# Side-chain edits in a minibinder against an SMP-30/Gluconolactonase/LRE-like protein

The surface covered by the binder comprises the target's N-terminal segment, neighbouring strands, a short helical turn and a loop rich in lysine and tyrosine. It belongs to an SMP-30/Gluconolactonase/LRE-like region domain-containing protein from Alphaproteobacteria, possibly represented here by a single domain.

Target sequence: MTASFDNKNLYYADTYKKLIYKTSLYKNKPYIKNANIFVDNSNVSGFPDGSTVDSNNTLWNAEWNGGQVAQYDKNGKIISKIKTPMKKPTCVAFGGPNMNKLFITSAKDINSNEDDTSGKTICIQMNVKGQLSNRYILNL

Starting minibinder, 65 residues: SYYLAARLRAGRFSIELFFDEDPGSQEAVVAVYDDEDPEAEPSLFPLSDRRDAYRLARFLAEVLS

Backbone model:
């Protein structure tokens, strides 16, 4: 999933340009004049794929072919990174009974000769919770 | 020029997905129309990859429903 929404801001990626856009979007006012570049990862080896927003309004983004999930503050500044065993993470979502488990999905690398651990979903216990509005976005 | 690849309805909104007619191009645009305010300009989301645009259109259809 290349987009996320926290009832105020829409985040979506242009994966091959390595850009994450942010814009205000209200369900009753979906008119958006301009989307702003939130993160420019043109100098990073991974490609931005799926995102989710946590309860502290930070963005978690899967870096496809970068083997990690990055966390950004409200201004697009990196806060932390989670290394993943999969090279191609695709989507992130919070879940579990307390919304404090981060699920990270991945894509299979069908163009690689390497031993492929891709396609797995992992679950990480987190110290932060997701938002309930985002719990159903874990689709491929 | 672009062609209409898909149209989705999400409550009062219509979401249209356009692909560049050039078969070698991956350029795409997602357009969101407020059917209750037809004089408003649509919201446009240009993307350089058809998969990103398709996924955004589907996501917006879920969110705006």

All structures and outcomes described here come from computation, and none from measurement. Each variant is built from, and compared with, the reference, meaning the best design so far. The starting design is the first reference.

## E41Y, D49W and D52L

Bearing the E41Y, D49W and D52L substitutions, the binder is predicted to bind the target less strongly. In the reference, binder loop residues Glu41 and Asp49 respectively graze target Tyr31 and rest against target Tyr16, while Asp52, in the binder's helix, hydrogen-bonds to target Thr15. The variant cannot be placed reliably on the target. A leucine side chain cannot form those hydrogen bonds, which may matter, but the three effects are inseparable. The edits are discarded.

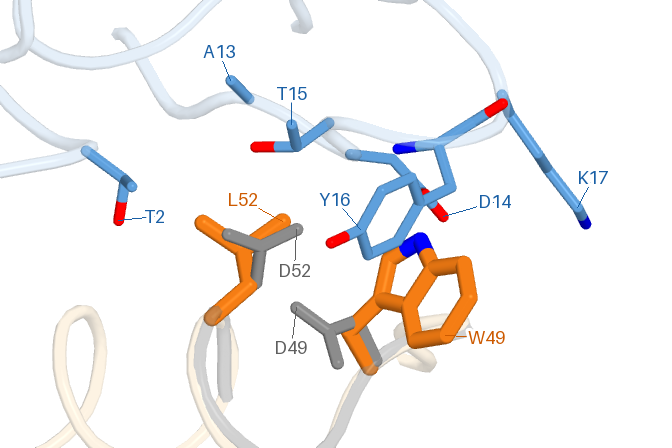
D52L and D49W, laid onto the earlier design's pose near target Asp14, Thr15 and Tyr16, with old side chains gray, new ones orange and target residues blue. Here and below, any dashes link polar atoms that lie close in one sampled model; only those that persist from model to model count as bonds in the text.

## D49S

For the D49S variant, the predicted strength of binding grows. The binder's aspartate lies against target Tyr16, whereas the serine has no consistent partner in this model, so no new contact explains the gain. Removing a negative charge from a loop that approaches target Asp14 may ease repulsion. D49S is carried forward.

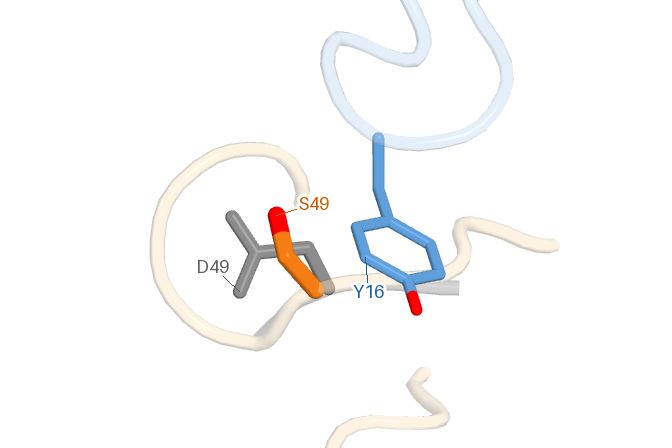
D49S beside target Tyr16.

## D52S

In terms of predicted binding, D52S is a large step backward from the reference. Binder Asp52 sits near the like charges of target Asp14 and Asp49, yet hydrogen-bonds to both the backbone and the side chain of target Thr15. With serine, no dependable binding arrangement emerges. Serine is probably too short to reproduce these bonds, whose value appears to outweigh the repulsion. Asp52 stays.

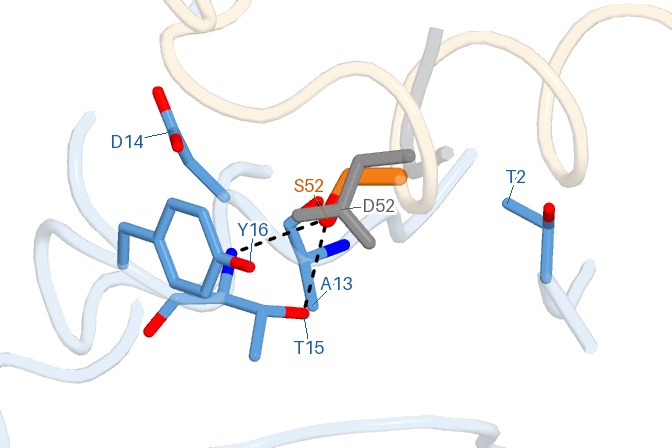
D52S with target Thr2, Asp14, Thr15 and Tyr16.

## E16V

If E16V were made, binding to the target would probably be improved. Neither side chain at this position in the binder's second strand makes a lasting target contact, so the contacts offer no explanation. Valine's preference for strands, or the removal of a negative charge, may help indirectly. E16V joins D49S in the reference.

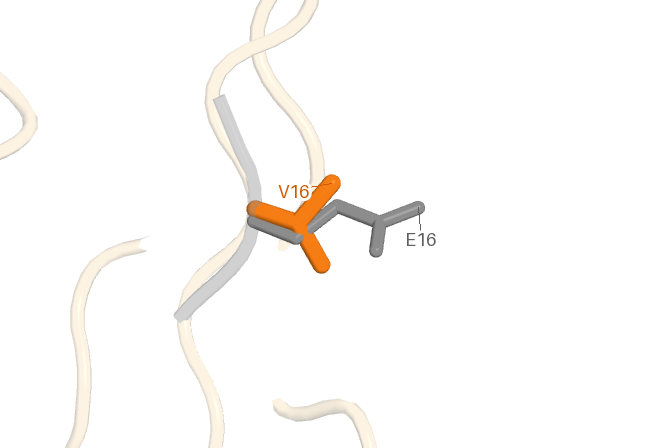
E16V, with no target residue near enough to be drawn.

## V32M, R55E and F59L

Bearing V32M, R55E and F59L, the binder is predicted to bind much more strongly. In its third strand, Met32 reaches target Tyr31, where valine had no partner. In its helix, Arg55 touched target Thr2 and formed a salt bridge with target Asp49; Glu55 instead hydrogen-bonds to the backbone and side chain of Thr2. Binder Leu59 retains the phenylalanine's contacts with target Ala3, Ser4 and Leu10, but not Met1 and Phe5.

Elsewhere, binder Arg12 engages target Asn28 and Lys29, and binder Ser48 leaves target Lys17. The new hydrogen bonds and packing plausibly contribute, although no single edit can be credited. All three are carried forward.

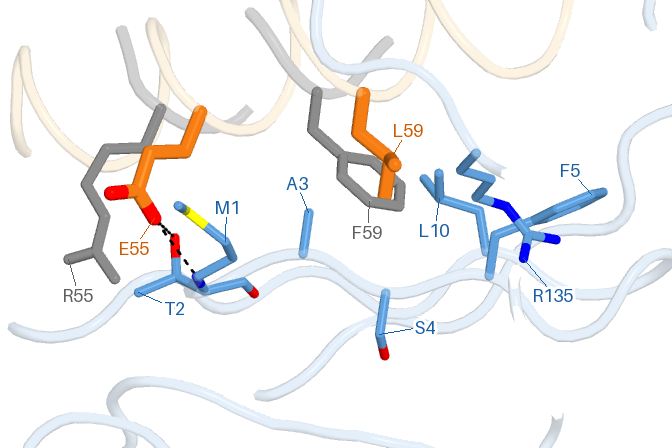
F59L and R55E against target Met1 to Phe5 and Leu10.

## E55M

For the E55M variant, the computed strength of binding shrinks. Methionine only brushes the target's first three residues and cannot replace the carboxylate's hydrogen bonds to target Thr2. Binder Arg12 also loses its packing against target Asn28 and Lys29. This suggests that position 55 benefits from a good hydrogen-bond acceptor, and Glu55 is retained.

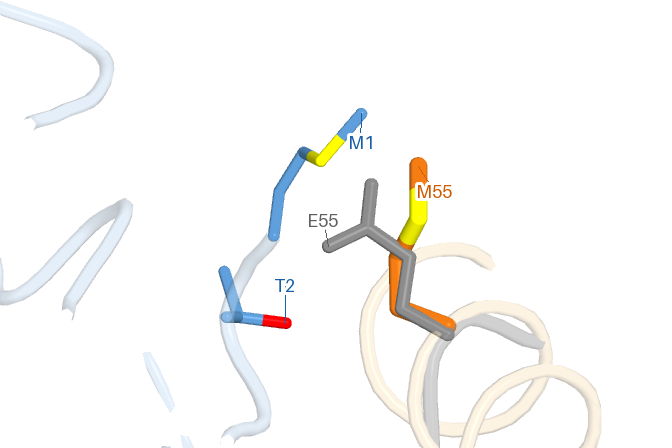
E55M beside target Met1 and Thr2.

## R12H

In terms of modelled binding, R12H is a step backward. From a binder loop, Arg12 lies along target Asn28, Lys29 and Pro30 and hydrogen-bonds to the Asn28 backbone. Histidine, presumably too short, sustains none of this, and the binder's sheet shifts its contacts from target Tyr31 towards Pro30 and Ile32. The reference keeps Arg12.

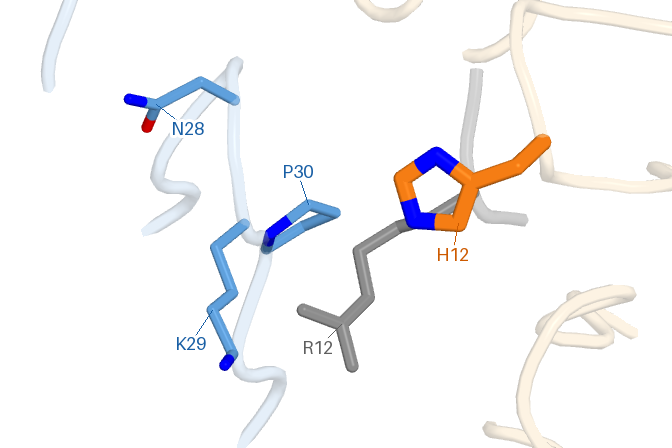
R12H with target Asn28, Lys29 and Pro30.

## L47Y

If L47Y were made, binding is expected to be severely compromised. Leu47, in the binder's fourth strand, fits against target Tyr12 and Asp14, while the larger tyrosine merely skims them and Ala13. Other binder strand residues gain contacts with target Pro30 and Ile32, but binder Arg12 releases target Asn28 and Lys29. The rigid ring may fit poorly and displace the binder. The edit is dropped.

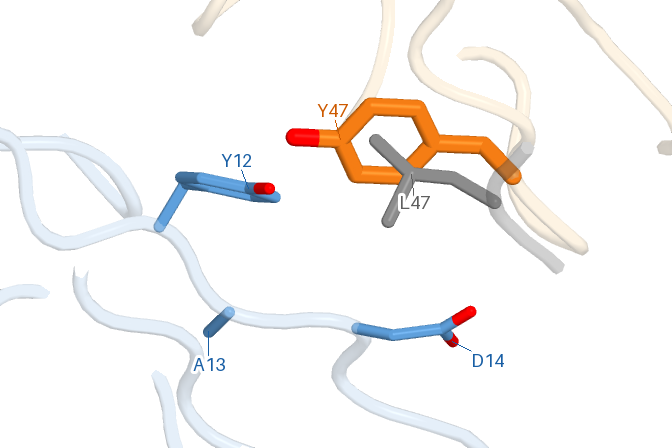
L47Y near target Tyr12, Ala13 and Asp14.

## L8A, E62D and V63E

With L8A, E62D and V63E, the binder is predicted to hold the target less strongly. Binder position 8 has no stable target contact either way, and shortening Glu62 removes a marginal one with target Tyr136. Binder Glu63 still meets target Phe5 and adds a backbone hydrogen bond to target Lys27, but binder Leu59 and Leu60 both lose target Leu10. A charge beside this nonpolar patch may unsettle the helix, though the other edits could share responsibility. None is kept.

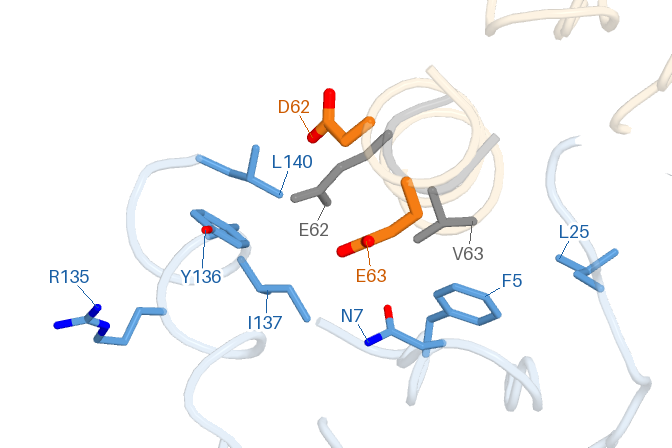
V63E and E62D near target Phe5, Leu25 and Tyr136.

## F13E, P42L and S43Y

For the variant combining F13E, P42L and S43Y, predicted binding strength shrinks sharply. Binder position 13 exchanges glancing contacts for packing against target Pro30, position 42 loses a faint contact with target Lys33, and position 43 moves from target Tyr31 to Ile32. Binder Arg12 disengages from target Asn28 and Lys29. Together the edits seem to seat the sheet less favourably on this target loop, and the reference stands.

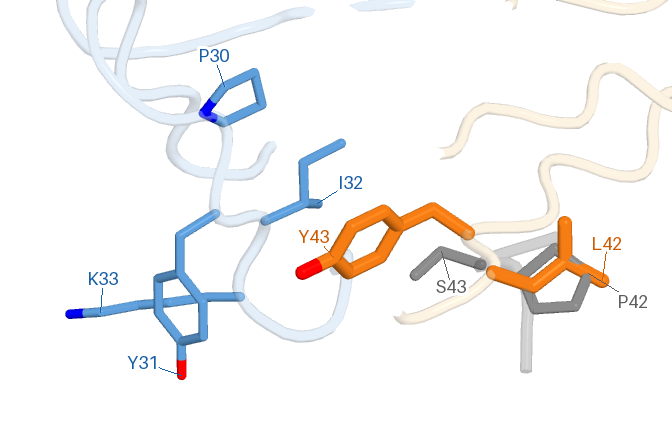
S43Y and P42L along target Pro30, Tyr31, Ile32 and Lys33.

## L8I

In terms of predicted binding, L8I is neither a clear gain nor a clear loss. Neither residue, in the binder's first strand, maintains contact with the target, so exchanging these similar hydrophobic side chains probably leaves the interface alone. Leu8 remains.

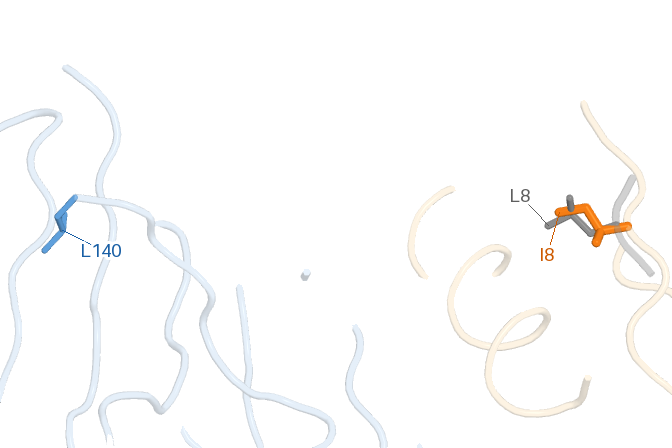
L8I with target Leu140.

## F45Q

If F45Q were made, modelled binding would probably be compromised. Phe45, in the binder's fourth strand, contacts target Tyr12 and Tyr31. Glutamine hydrogen-bonds to Tyr12 and lies against it and target Ile32, but leaves Tyr31. Despite some new contacts elsewhere, binder Arg12 again loses target Asn28 and Lys29. An aromatic ring appears to suit the two tyrosines better than an amide does, and Phe45 stays.

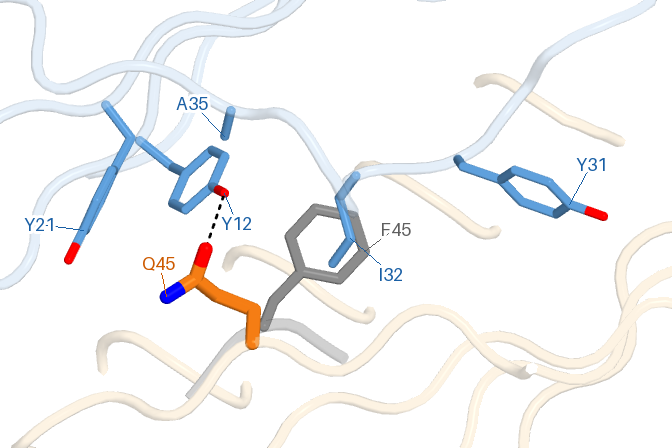
F45Q among target Tyr12, Tyr31 and Ile32.

## F13L

Bearing F13L, the binder is computed to bind less strongly. Phe13, in its second strand, only grazes target Tyr26, Lys29 and Tyr31. Leucine settles against target Pro30, and binder Ser43 gains a hydrogen bond to the target Ile32 backbone, but binder Arg12 loses its hold on target Asn28 and Lys29. The phenylalanine may therefore help to position its neighbour. It is retained.

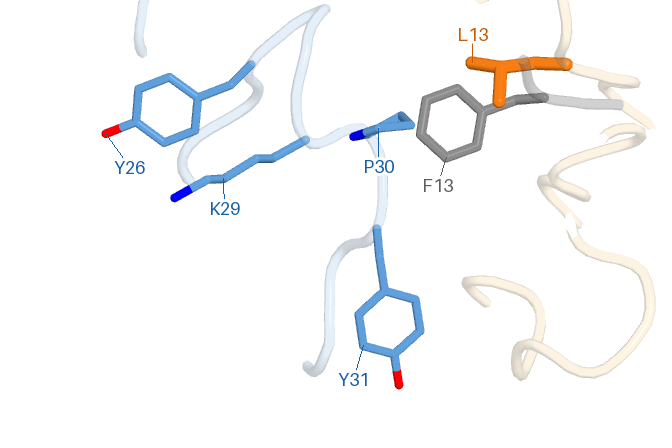
F13L with target Tyr26, Lys29, Pro30 and Tyr31.

## L56D

For the L56D variant, the expected strength of binding falls steeply. Leu56 projects from the binder's helix onto target Leu10 and Tyr12; with aspartate, the complex has no reliable predicted arrangement. The likely cause is the loss of hydrophobic packing, together with the cost of burying an unpaired charge. The edit is discarded.

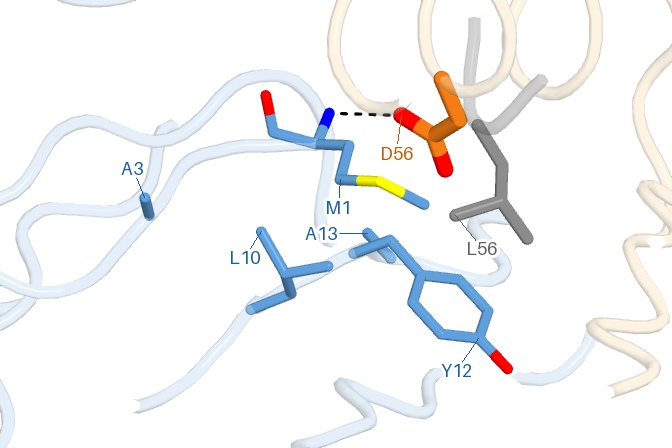
L56D near target Ala3, Leu10 and Tyr12.

## S65R

In terms of computed binding, S65R is about level with the reference. The binder's terminal serine hydrogen-bonds through its backbone to target Lys27, which arginine scarcely contacts. That bond seems to contribute little, perhaps because chain ends are mobile. Ser65 is kept.

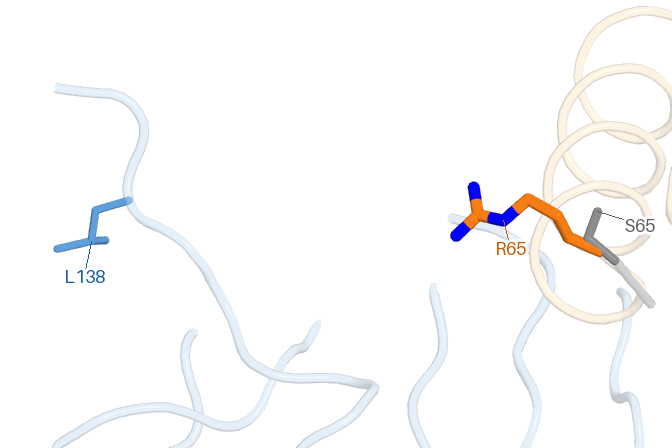
S65R with target Leu138.

## S48Q

If S48Q were made, predicted binding would be greatly compromised. Binder loop residue Ser48 hydrogen-bonds to target Asp14 through both its backbone and its hydroxyl. Glutamine preserves the backbone bond and rests against target Asp14, Tyr16 and Lys17, but forfeits the side-chain bond. Broader contact apparently cannot replace a short, well-placed donor, so the reference is unchanged.

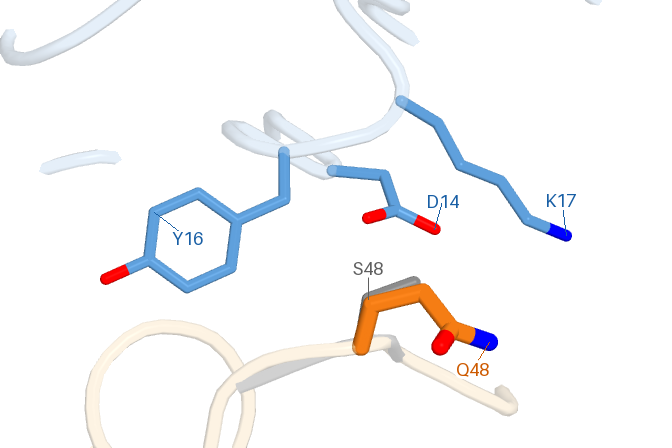
S48Q beside target Asp14, Tyr16 and Lys17.

## R12S, E27K and Y54R

Bearing R12S, E27K and Y54R, the binder is predicted to bind far less strongly. Ser12 loses the arginine's contacts with target Asn28, Lys29 and Pro30, while binder positions 27 and 54 have no regular target partners before or after. Binder Leu59 and Leu60 also part from target Leu10. A cost for removing Arg12 would agree with R12H, but the two added positive charges may also contribute. All three edits are dropped.

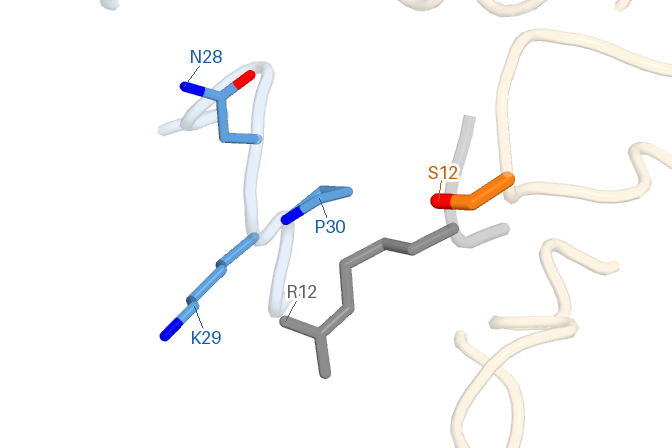
R12S with target Asn28, Lys29 and Pro30.

## S43E, R58M and L59V

For the variant with S43E, R58M and L59V, modelled binding strength shrinks. Binder Glu43 keeps target Tyr31 and adds Lys33, and position 58 remains at the fringe of target Met1. Binder Val59 reaches only target Ala3, losing Ser4 and Leu10. Valine's shorter reach and poorer suitability for helices offer an explanation, though its effect is not isolated. The edits are not adopted.

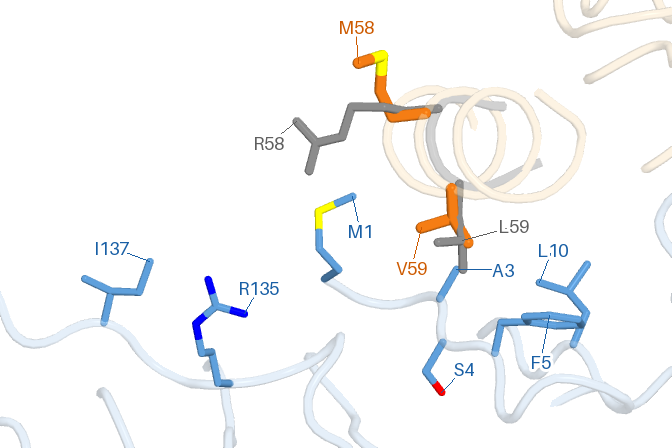
L59V and R58M near target Met1, Ala3, Ser4 and Leu10.

## The design with E16V, V32M, D49S, R55E and F59L

The best design overall carries these five edits. It is predicted to bind far more strongly than the starting design, and its interface is modelled with confidence.

Final sequence: SYYLAARLRAGRFSIVLFFDEDPGSQEAVVAMYDDEDPEAEPSLFPLSSRRDAYELARLLAEVLS

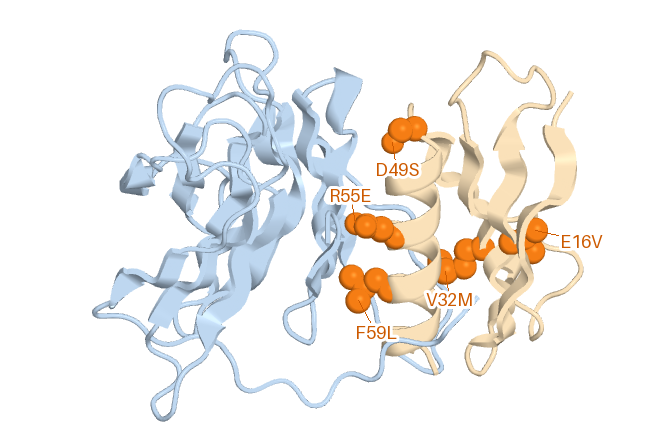
The whole final complex, with the target pale blue, the binder pale orange and side chains that differ from the start as orange spheres.

## What the target asks of a binder

The predictions favour a hydrophobic centre with closely matched side-chain sizes. On the binder's helix, Leu56, Leu59 and Leu60 gather around target Leu10, and Val63 covers target Phe5. On its sheet, aromatic Phe45 spans target Tyr12 and Tyr31, aliphatic Leu47 meets target Tyr12 and Asp14, and Met32 and Ser43 adjoin target Tyr31.

Around this centre, they favour specific polar partners on the binder: a small hydroxyl at 48 for target Asp14, carboxylates at 52 and 55 for target Thr15 and Thr2 respectively, and a long arginine at 12, with phenylalanine beside it, for the target Asn28 backbone. Binder Val16 and Ser49 are preferred to the original acidic residues, for reasons the contacts leave open.

The predictions argue against polar or charged replacements in the centre, a bulky ring at binder position 47, and exchanging the hydrogen bonds of positions 48, 52 and 55 for packing alone. Added contacts are an unreliable guide, since several variants gain them around target Pro30 and Ile32 while losing those of binder Arg12, and each is predicted to bind more weakly.